Designing a minibinder against bacterial glutamyl-tRNA amidotransferase

This site on bacterial glutamyl-tRNA amidotransferase mixes hydrophobic helical surface with charged side chains and a largely polar loop. A binder, here a helical protein of 94 residues, must cover the nonpolar parts while making up for the water it displaces from the polar ones.

Target sequence: MALIDTIKQNQLEARKNQNKERLSIIQVVLSALKNESIAKQKELSDEEVIVVLQRQVKQSNDAMKDFITGKRQDLVDQTIKEIAVLSEFLPAQMSQSDVEKEVQKIIAEFGEVGPNDFGKVMGIAMSKLKGKADGNIVGATVKKSLTK

Starting binder sequence: SLSMLERLRILAEEARRLLSPERARELQKFAREAERELSKPRPDYDQVASVLISMIIIIAEAEAKGEADPRGAERVHGKLLDLAGDALAKAPRQ

Folding the sequences together gives this model.
Amino acid sequence: MALIDTIKQNQLEARKNQNKERLSIIQVVLSALKNESIAKQKELSDEEVIVVLQRQVKQSNDAMKDFITGKRQDLVDQTIKEIAVLSEFLPAQMSQSDVEKEVQKIIAEFGEVGPNDFGKVMGIAMSKLKGKADGNIVGATVKKSLTK
Amino acid sequence: SLSMLERLRILAEEARRLLSPERARELQKFAREAERELSKPRPDYDQVASVLISMIIIIAEAEAKGEADPRGAERVHGKLLDLAGDALAKAPRQ
């Protein structure tokens, strides 16, 4: 079953169970996915759905920092719940140190690599790590690893 | 007065005791990442806050699934939020 169908099934179950908070969170997710599908003029693959969800988690994490700084405990609590629901549909996310380890493994398989090999290393890293790590973190890690 | 690093170590241990072995292992990865960052001469405090938030989420997920004692989870959660707030106060404004 496609990931978007799983999310839609969760919407139906949340409505049936009268779980208003969960339903509201899932409705925002489905709206974001619809907007992405319209922008790309296609139905989203599972990988594209994961990218949208990861972007939303990142946005929620950044907003939580503002809410912590502003001492808005109510918004902190709400944001934690939003991230928990989003995380149900995501694979386990890699830490920065996990990404560094995987990039080093990829580089070791090439043997001799330098800054001119960024595109090749980046392509393999994204293929292996898609859905598990933020592409910006992977890119920064590859660049750092290929320069001193 | 305890350093941020000492507070982190205490809270990570308290969190480990609340969690299943699997969730504790996941939390400990983030705790070690935050410890490594805090041990640098010039820590990236925004990154420290992000890692602390990841630890808070792991505890919240465990509590939501009935896998952690709610009273212990609430206490550790609050202290981790305090630590994250202190880290954000040290972070440069964007």
């Amino acid at each position: 079953m496609a990931l978007i169908d799983t999310i839609k099934q969760n919407q139906l179950e949340a409505r049936k169970n009268q779980n208003k908070e969960r339903l509201s969170i899932i409705q925002v997710v489905l709206s974001a996915l619809k907007n992405e599908s319209i922008a790309k003029q296609k139905e989203l693959s599972d990988e594209e759905v994961i990218v949208v969800l990861q972007r939303q988690v990142k946005q929620s994490n950044d907003a939580m920092k503002d809410f912590i700084t502003g001492k808005r405990q109510d918004l902190v609590d709400q944001t934690i719940k939003e991230i928990a629901v989003l995380s149900e549909f995501l694979p386990a996310q890699m830490s920065q140190s996990d990404v560094e380890k995987e990039v080093q493994k990829i580089i070791a398989e090439f043997g001799e690599v330098g800054p001119n090999d960024f595109g090749k290393v980046m392509g393999i890293a994204m293929s292996k790590l898609k859905g598990k790590a933020d592409g910006n973190i992977v890119g920064a890690t590859v660049k750092k690893s290929l320069t001193k | 007065s305890l350093s941020m690093l000492e507070r982190l170590r205490i809270l990570a241990e308290e969190a480990r005791r609340l969690l299943s072995p699997e969730r504790a292992r996941e939390l400990q990865k983030f705790a070690r990442e935050a410890e490594r960052e805090l041990s640098k001469p010039r820590p990236d405090y925004d990154q420290v806050a992000s890692v602390l938030i990841s630890m808070i989420i792991i505890i919240a997920e465990a509590e939501a699934k009935g896998e952690a004692d709610p009273r212990g989870a609430e206490r550790v959660h609050g202290k981790l939020l305090d630590l994250a707030g202190d880290a954000l106060a040290k972070a440069p404004r964007q």

All structures and binding outcomes here are computed predictions, not measurements. Target residues are labelled as such, and all others are the binder's. Each variant is made from the best design so far and compared with it, and only improvements carry forward.

1. Problem: I57 rests against target I80 and I83, and L88 against target K65 and I68. Is predicted binding worse or better with I57T and L88M? Solution: Far worse. The binder cannot be placed reliably. Disrupted hydrophobic packing is a likely cause, but either replacement could be responsible.

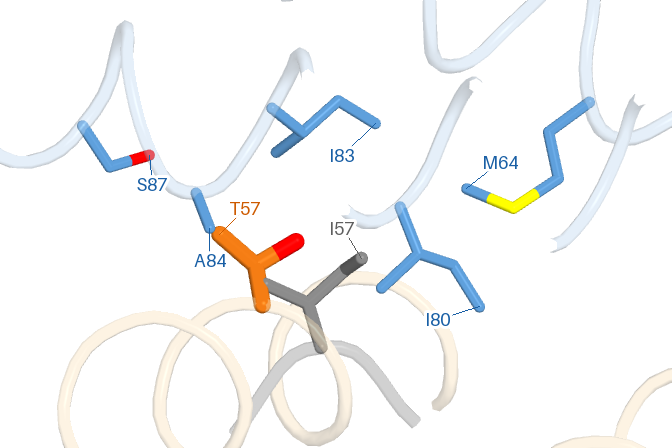
I57T near target I80 and I83, with the old side chain gray, the new one orange and target residues blue. Throughout, dashed lines are the polar contacts of just the one model drawn; the text goes by what most predictions agree on, which may be fewer bonds.

2. Problem: E33 touches target S95. Is E33D a predicted gain, loss or wash? Solution: A gain, and it carries forward. D33 meets target Q96 and hydrogen-bonds to its backbone. The shorter side chain probably positions the carboxylate better.

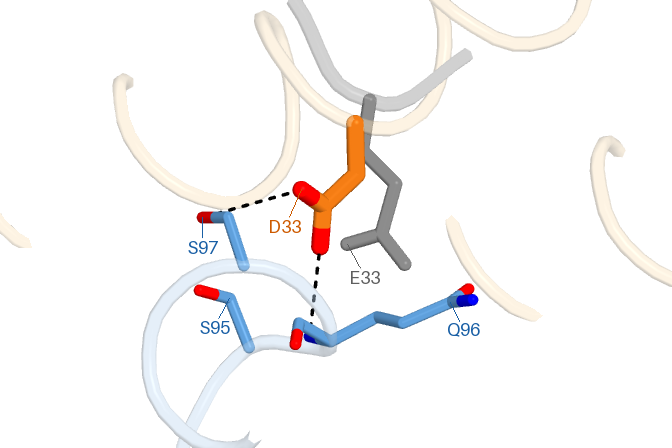
E33D beside target S95, Q96 and S97.

3. Problem: E61 touches target A84 and hydrogen-bonds to target S87. True or false: E61Y is predicted to outperform the best design so far. Solution: False, they roughly tie. Y61 lies against target E88, perhaps offsetting the lost contacts.

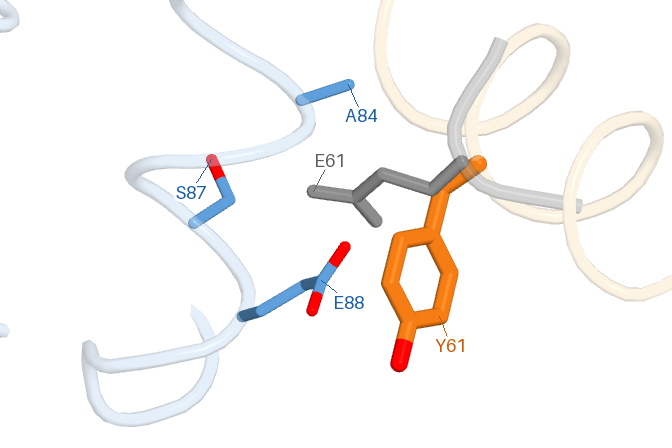
E61Y beside target A84, S87 and E88.

4. Problem: R36 forms a salt bridge with target E100, and H77 contacts target I80. Should R36T with H77F be avoided? Solution: Yes, predicted binding drops sharply. T36 has no lasting contact, and F77 only grazes target I80. The larger ring may fit poorly, though the two effects are not separated.

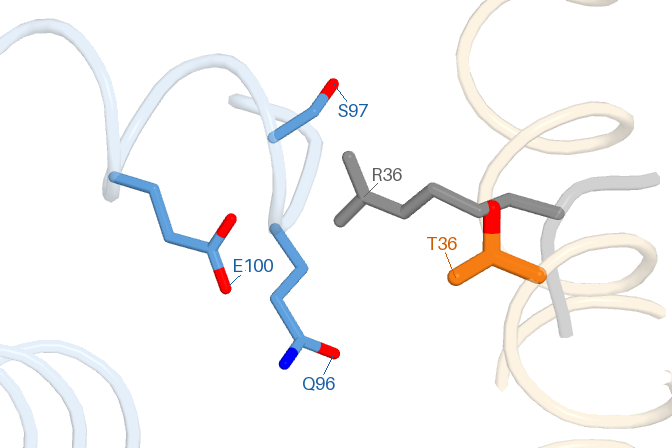
R36T near target Q96, S97 and E100.

5. Problem: E61 meets target A84 and S87, and L88 meets target K65 and I68. Is binding expected to be better or worse after E61H and L88V? Solution: Worse. H61 touches target E88, while V88 reaches only target K65. Tyrosine at 61 makes the same switch harmlessly, so valine's shorter reach is the likelier cause.

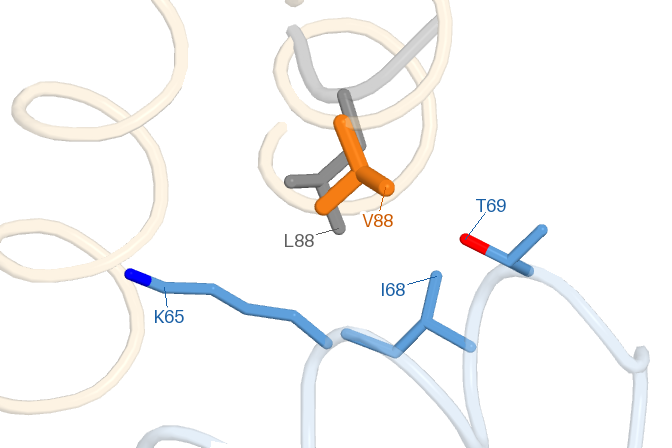
L88V near target K65, I68 and T69.

6. Problem: L88 lies across target K65 and I68. Is modelled binding worse or better with L88S alone? Solution: Far worse, with no dependable binding arrangement. Small, polar serine presumably cannot cover the nonpolar surface that leucine does.

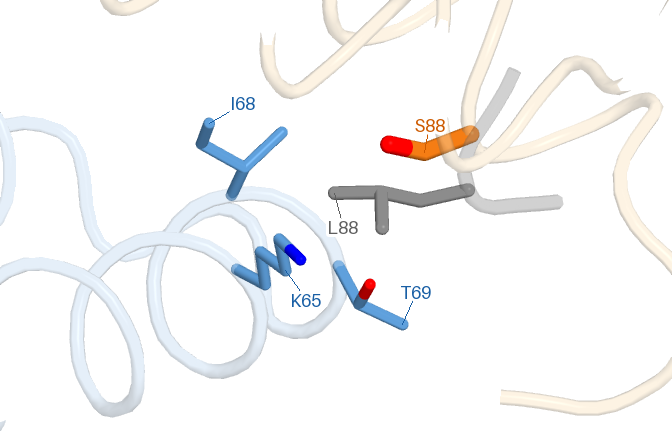
L88S near target K65, I68 and T69.

7. Problem: E26 grazes target A92, and A64 has no consistent contact. Are E26Q and A64M together a predicted gain, loss or wash? Solution: A gain, and both carry forward. Q26 still grazes target A92, while binder M64 brushes target A84 and V85. Methionine's reach may help, but such light contacts do not settle the credit.

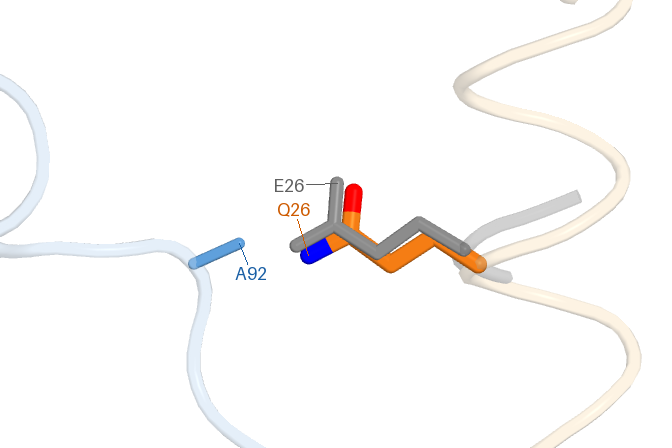
E26Q beside target A92.

8. Problem: D33 hydrogen-bonds to target S97 and the backbone of target Q96. True or false: D33Q is predicted to outperform the best design so far. Solution: False, it underperforms. Q33 still touches and hydrogen-bonds to target Q96, but the backbone bond disappears, as does R36's bridge to target E100. A short acid seems to fit better.

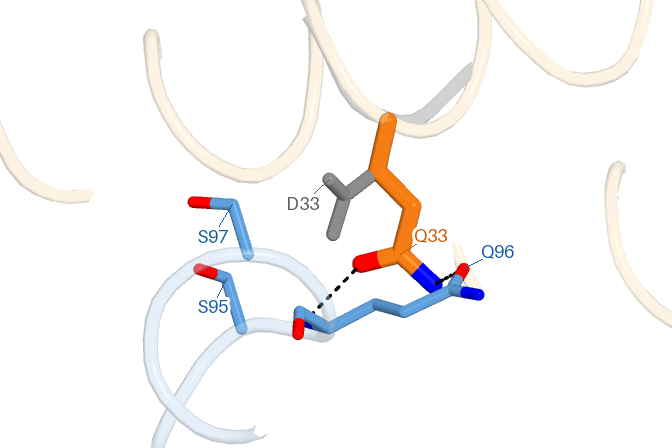
D33Q beside target S95, Q96 and S97.

9. Problem: F30 rests on target M94 and S95. Should F30R be avoided? Solution: Not necessarily; it is predicted to be neutral. R30 touches target S95 and hydrogen-bonds to the backbone of target Q93, which may compensate for the lost ring.

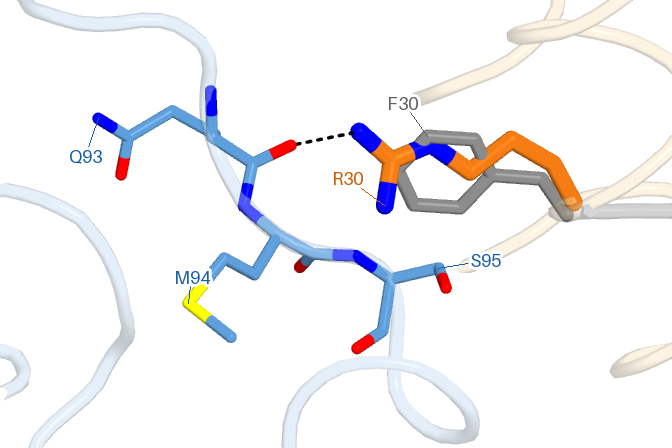
F30R along target Q93, M94 and S95.

10. Problem: D33 bonds to target Q96 and S97, and L81 contacts target I68, V76 and I80. Is binding expected to be better or worse after D33Q and L81M? Solution: Far worse. The binder shifts, Q33 disengages, and M81 meets target I68, Q73 and V76. K29 loses target D98, and F30 loses target S95. D33Q alone costs less, so methionine probably adds to the damage.

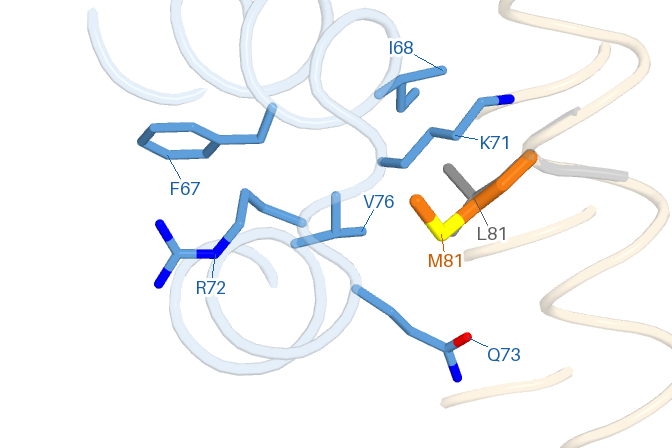
L81M near target I68, Q73 and V76, with the old binder laid onto the new pose.

11. Problem: R36 pairs with target E100. Is predicted binding worse or better with R36E? Solution: Neither; it is about unchanged. E36 makes no stable contact, suggesting that this salt bridge is dispensable.

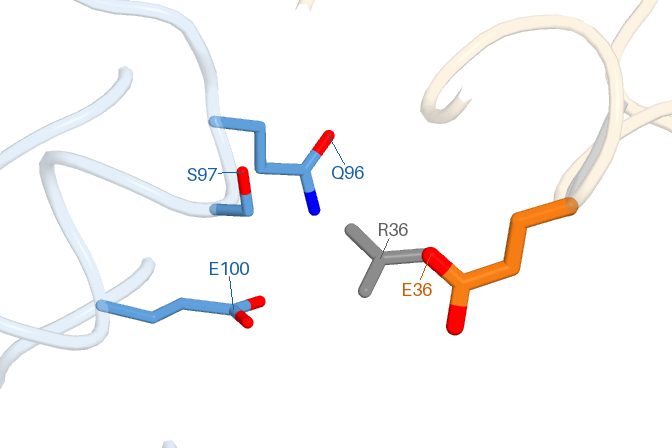
R36E near target Q96, S97 and E100.

12. Problem: S50 hydrogen-bonds to target K65. Is S50R a predicted gain, loss or wash? Solution: A large loss. R50 puts a positive charge close to that lysine, probably trading a hydrogen bond for repulsion.

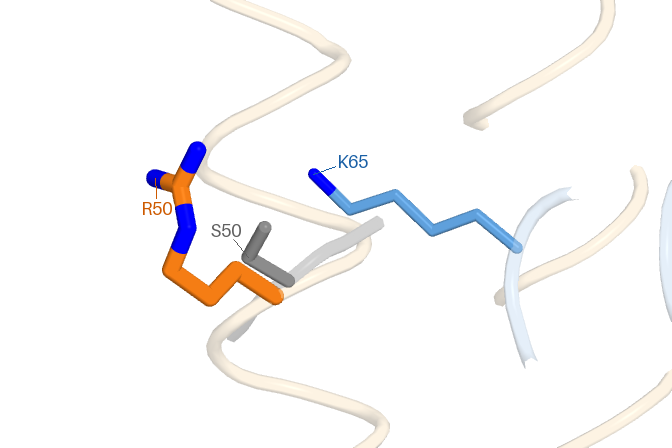
S50R beside target K65.

13. Problem: E61 contacts target A84 and S87, and H77 contacts target I80. True or false: E61V with H77I is predicted to outperform the best design so far. Solution: True, and both carry forward. V61 sits against target A84, and I77 skims target I80. I53 gains target K65, while binder M64 settles against target A84 and E88. The pair may let the helices seat more closely.

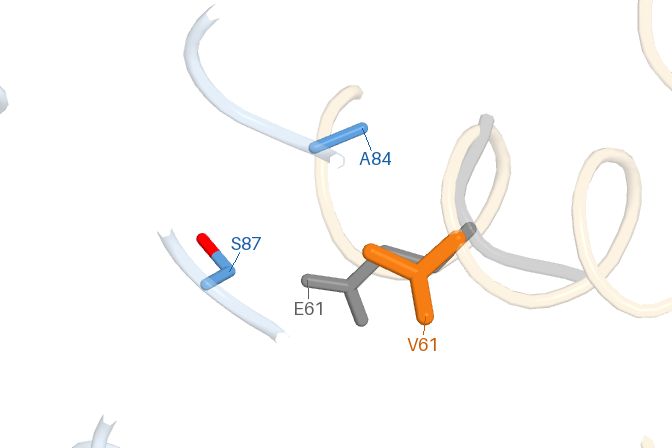
E61V beside target A84 and S87.

14. Problem: F30 covers target Q93, M94 and S95, and binder M64 covers target A84, V85 and E88. Should F30T with M64F be avoided? Solution: Yes, predicted binding drops. T30 loses the loop, F64 meets target K81 and A84, and L81 loses target I80. Threonine may be too short, phenylalanine too rigid, or both.

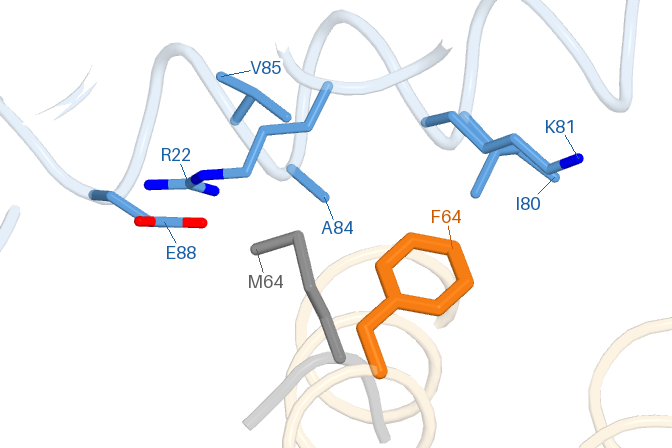
M64F near target K81, A84, V85 and E88.

15. Problem: D33 hydrogen-bonds to the backbone of target Q96. Is binding expected to be better or worse after D33N? Solution: Worse. N33 only brushes target S95 and S97, and R36 loses target E100. Asparagine is about the size of aspartate, so the charge appears to matter.

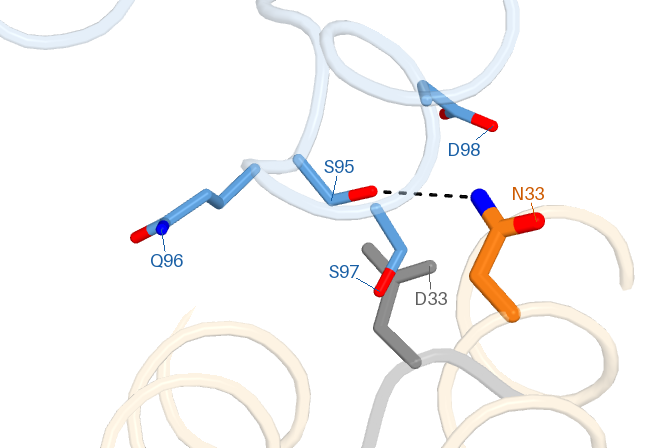
D33N beside target S95, Q96 and S97.

16. Problem: R93, in a loop, forms a salt bridge with target D66. Is predicted binding worse or better with R93D? Solution: Neither; it stays similar. D93 has no lasting contact, and K29 loses target S95. A bridge from a presumably mobile tail may be worth little.

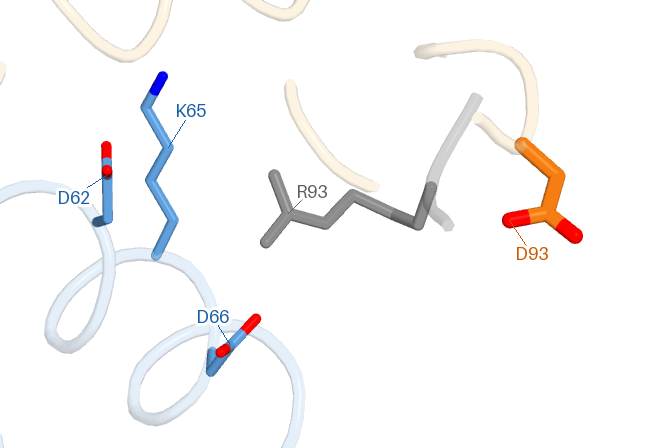
R93D near target D62, K65 and D66.

17. Problem: D33 engages target Q96, and L88 covers target K65 and I68. Are D33Q and L88D together a predicted gain, loss or wash? Solution: A large loss, with no reliable placement. Putting an acid against hydrophobic surface probably compounds the cost of D33Q.

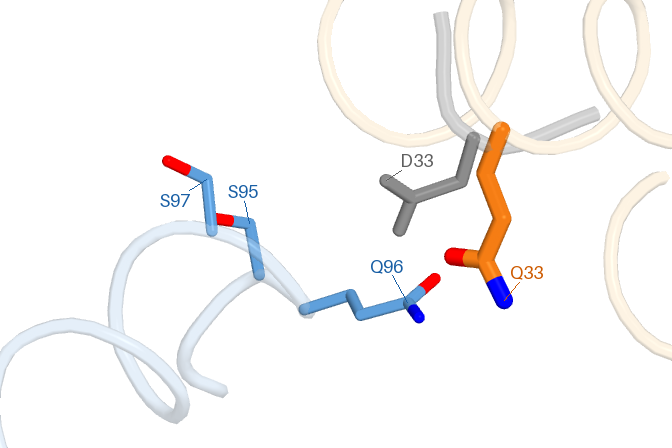
D33Q near target S95, Q96 and S97.

18. Problem: R93 pairs with target D66. True or false: R93S is predicted to outperform the best design so far. Solution: False, they roughly tie. S93 makes no regular contact, again suggesting that the bridge adds little.

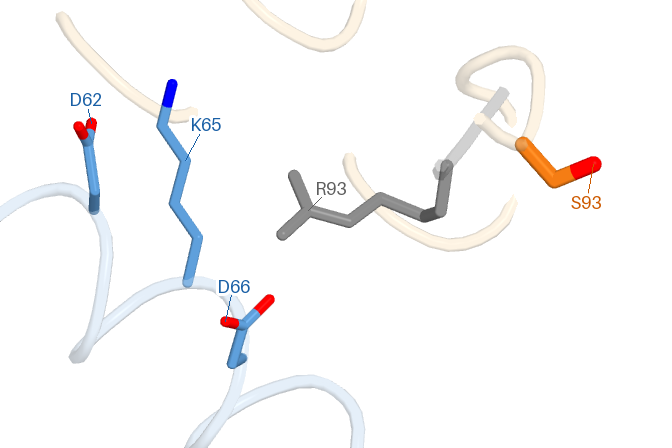
R93S near target D62, K65 and D66.

The best design overall is variant 13, carrying E26Q, E33D, E61V, A64M and H77I. It is predicted to bind far better than the start, and its interface is modelled with confidence.

Final sequence: SLSMLERLRILAEEARRLLSPERARQLQKFARDAERELSKPRPDYDQVASVLISMIIIIAVAEMKGEADPRGAERVIGKLLDLAGDALAKAPRQ

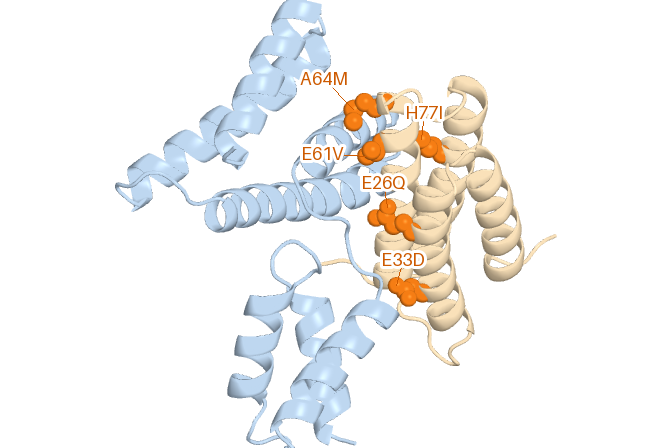
The final complex, with the target pale blue, the binder pale orange and side chains that differ from the start as orange spheres.

The predictions favor an aliphatic core. I53, I56, I57, L81 and L88 cover target M64, K65, I68, V76, I80 and I83. Leucine at 88 has the strongest support, since every variant replacing it fares worse. Nearby, the predictions favor nonpolar V61, M64 and I77 on the binder, although each arrives with a second replacement and none earns sole credit.

Around this core, they favor a short acid at 33 for the backbone of target Q96, and a small hydrogen-bonding residue at 50 for target K65. Position 30 accepts phenylalanine or arginine, both long enough to reach the target's loop. The salt bridges from K29 to target D98 and from D46 to target K65 are present but not tested directly, while those from R36 and R93 appear optional. The predictions argue against a positive charge at 50, an amide at 33, a small or polar residue at 88 and, less certainly, methionine at 81.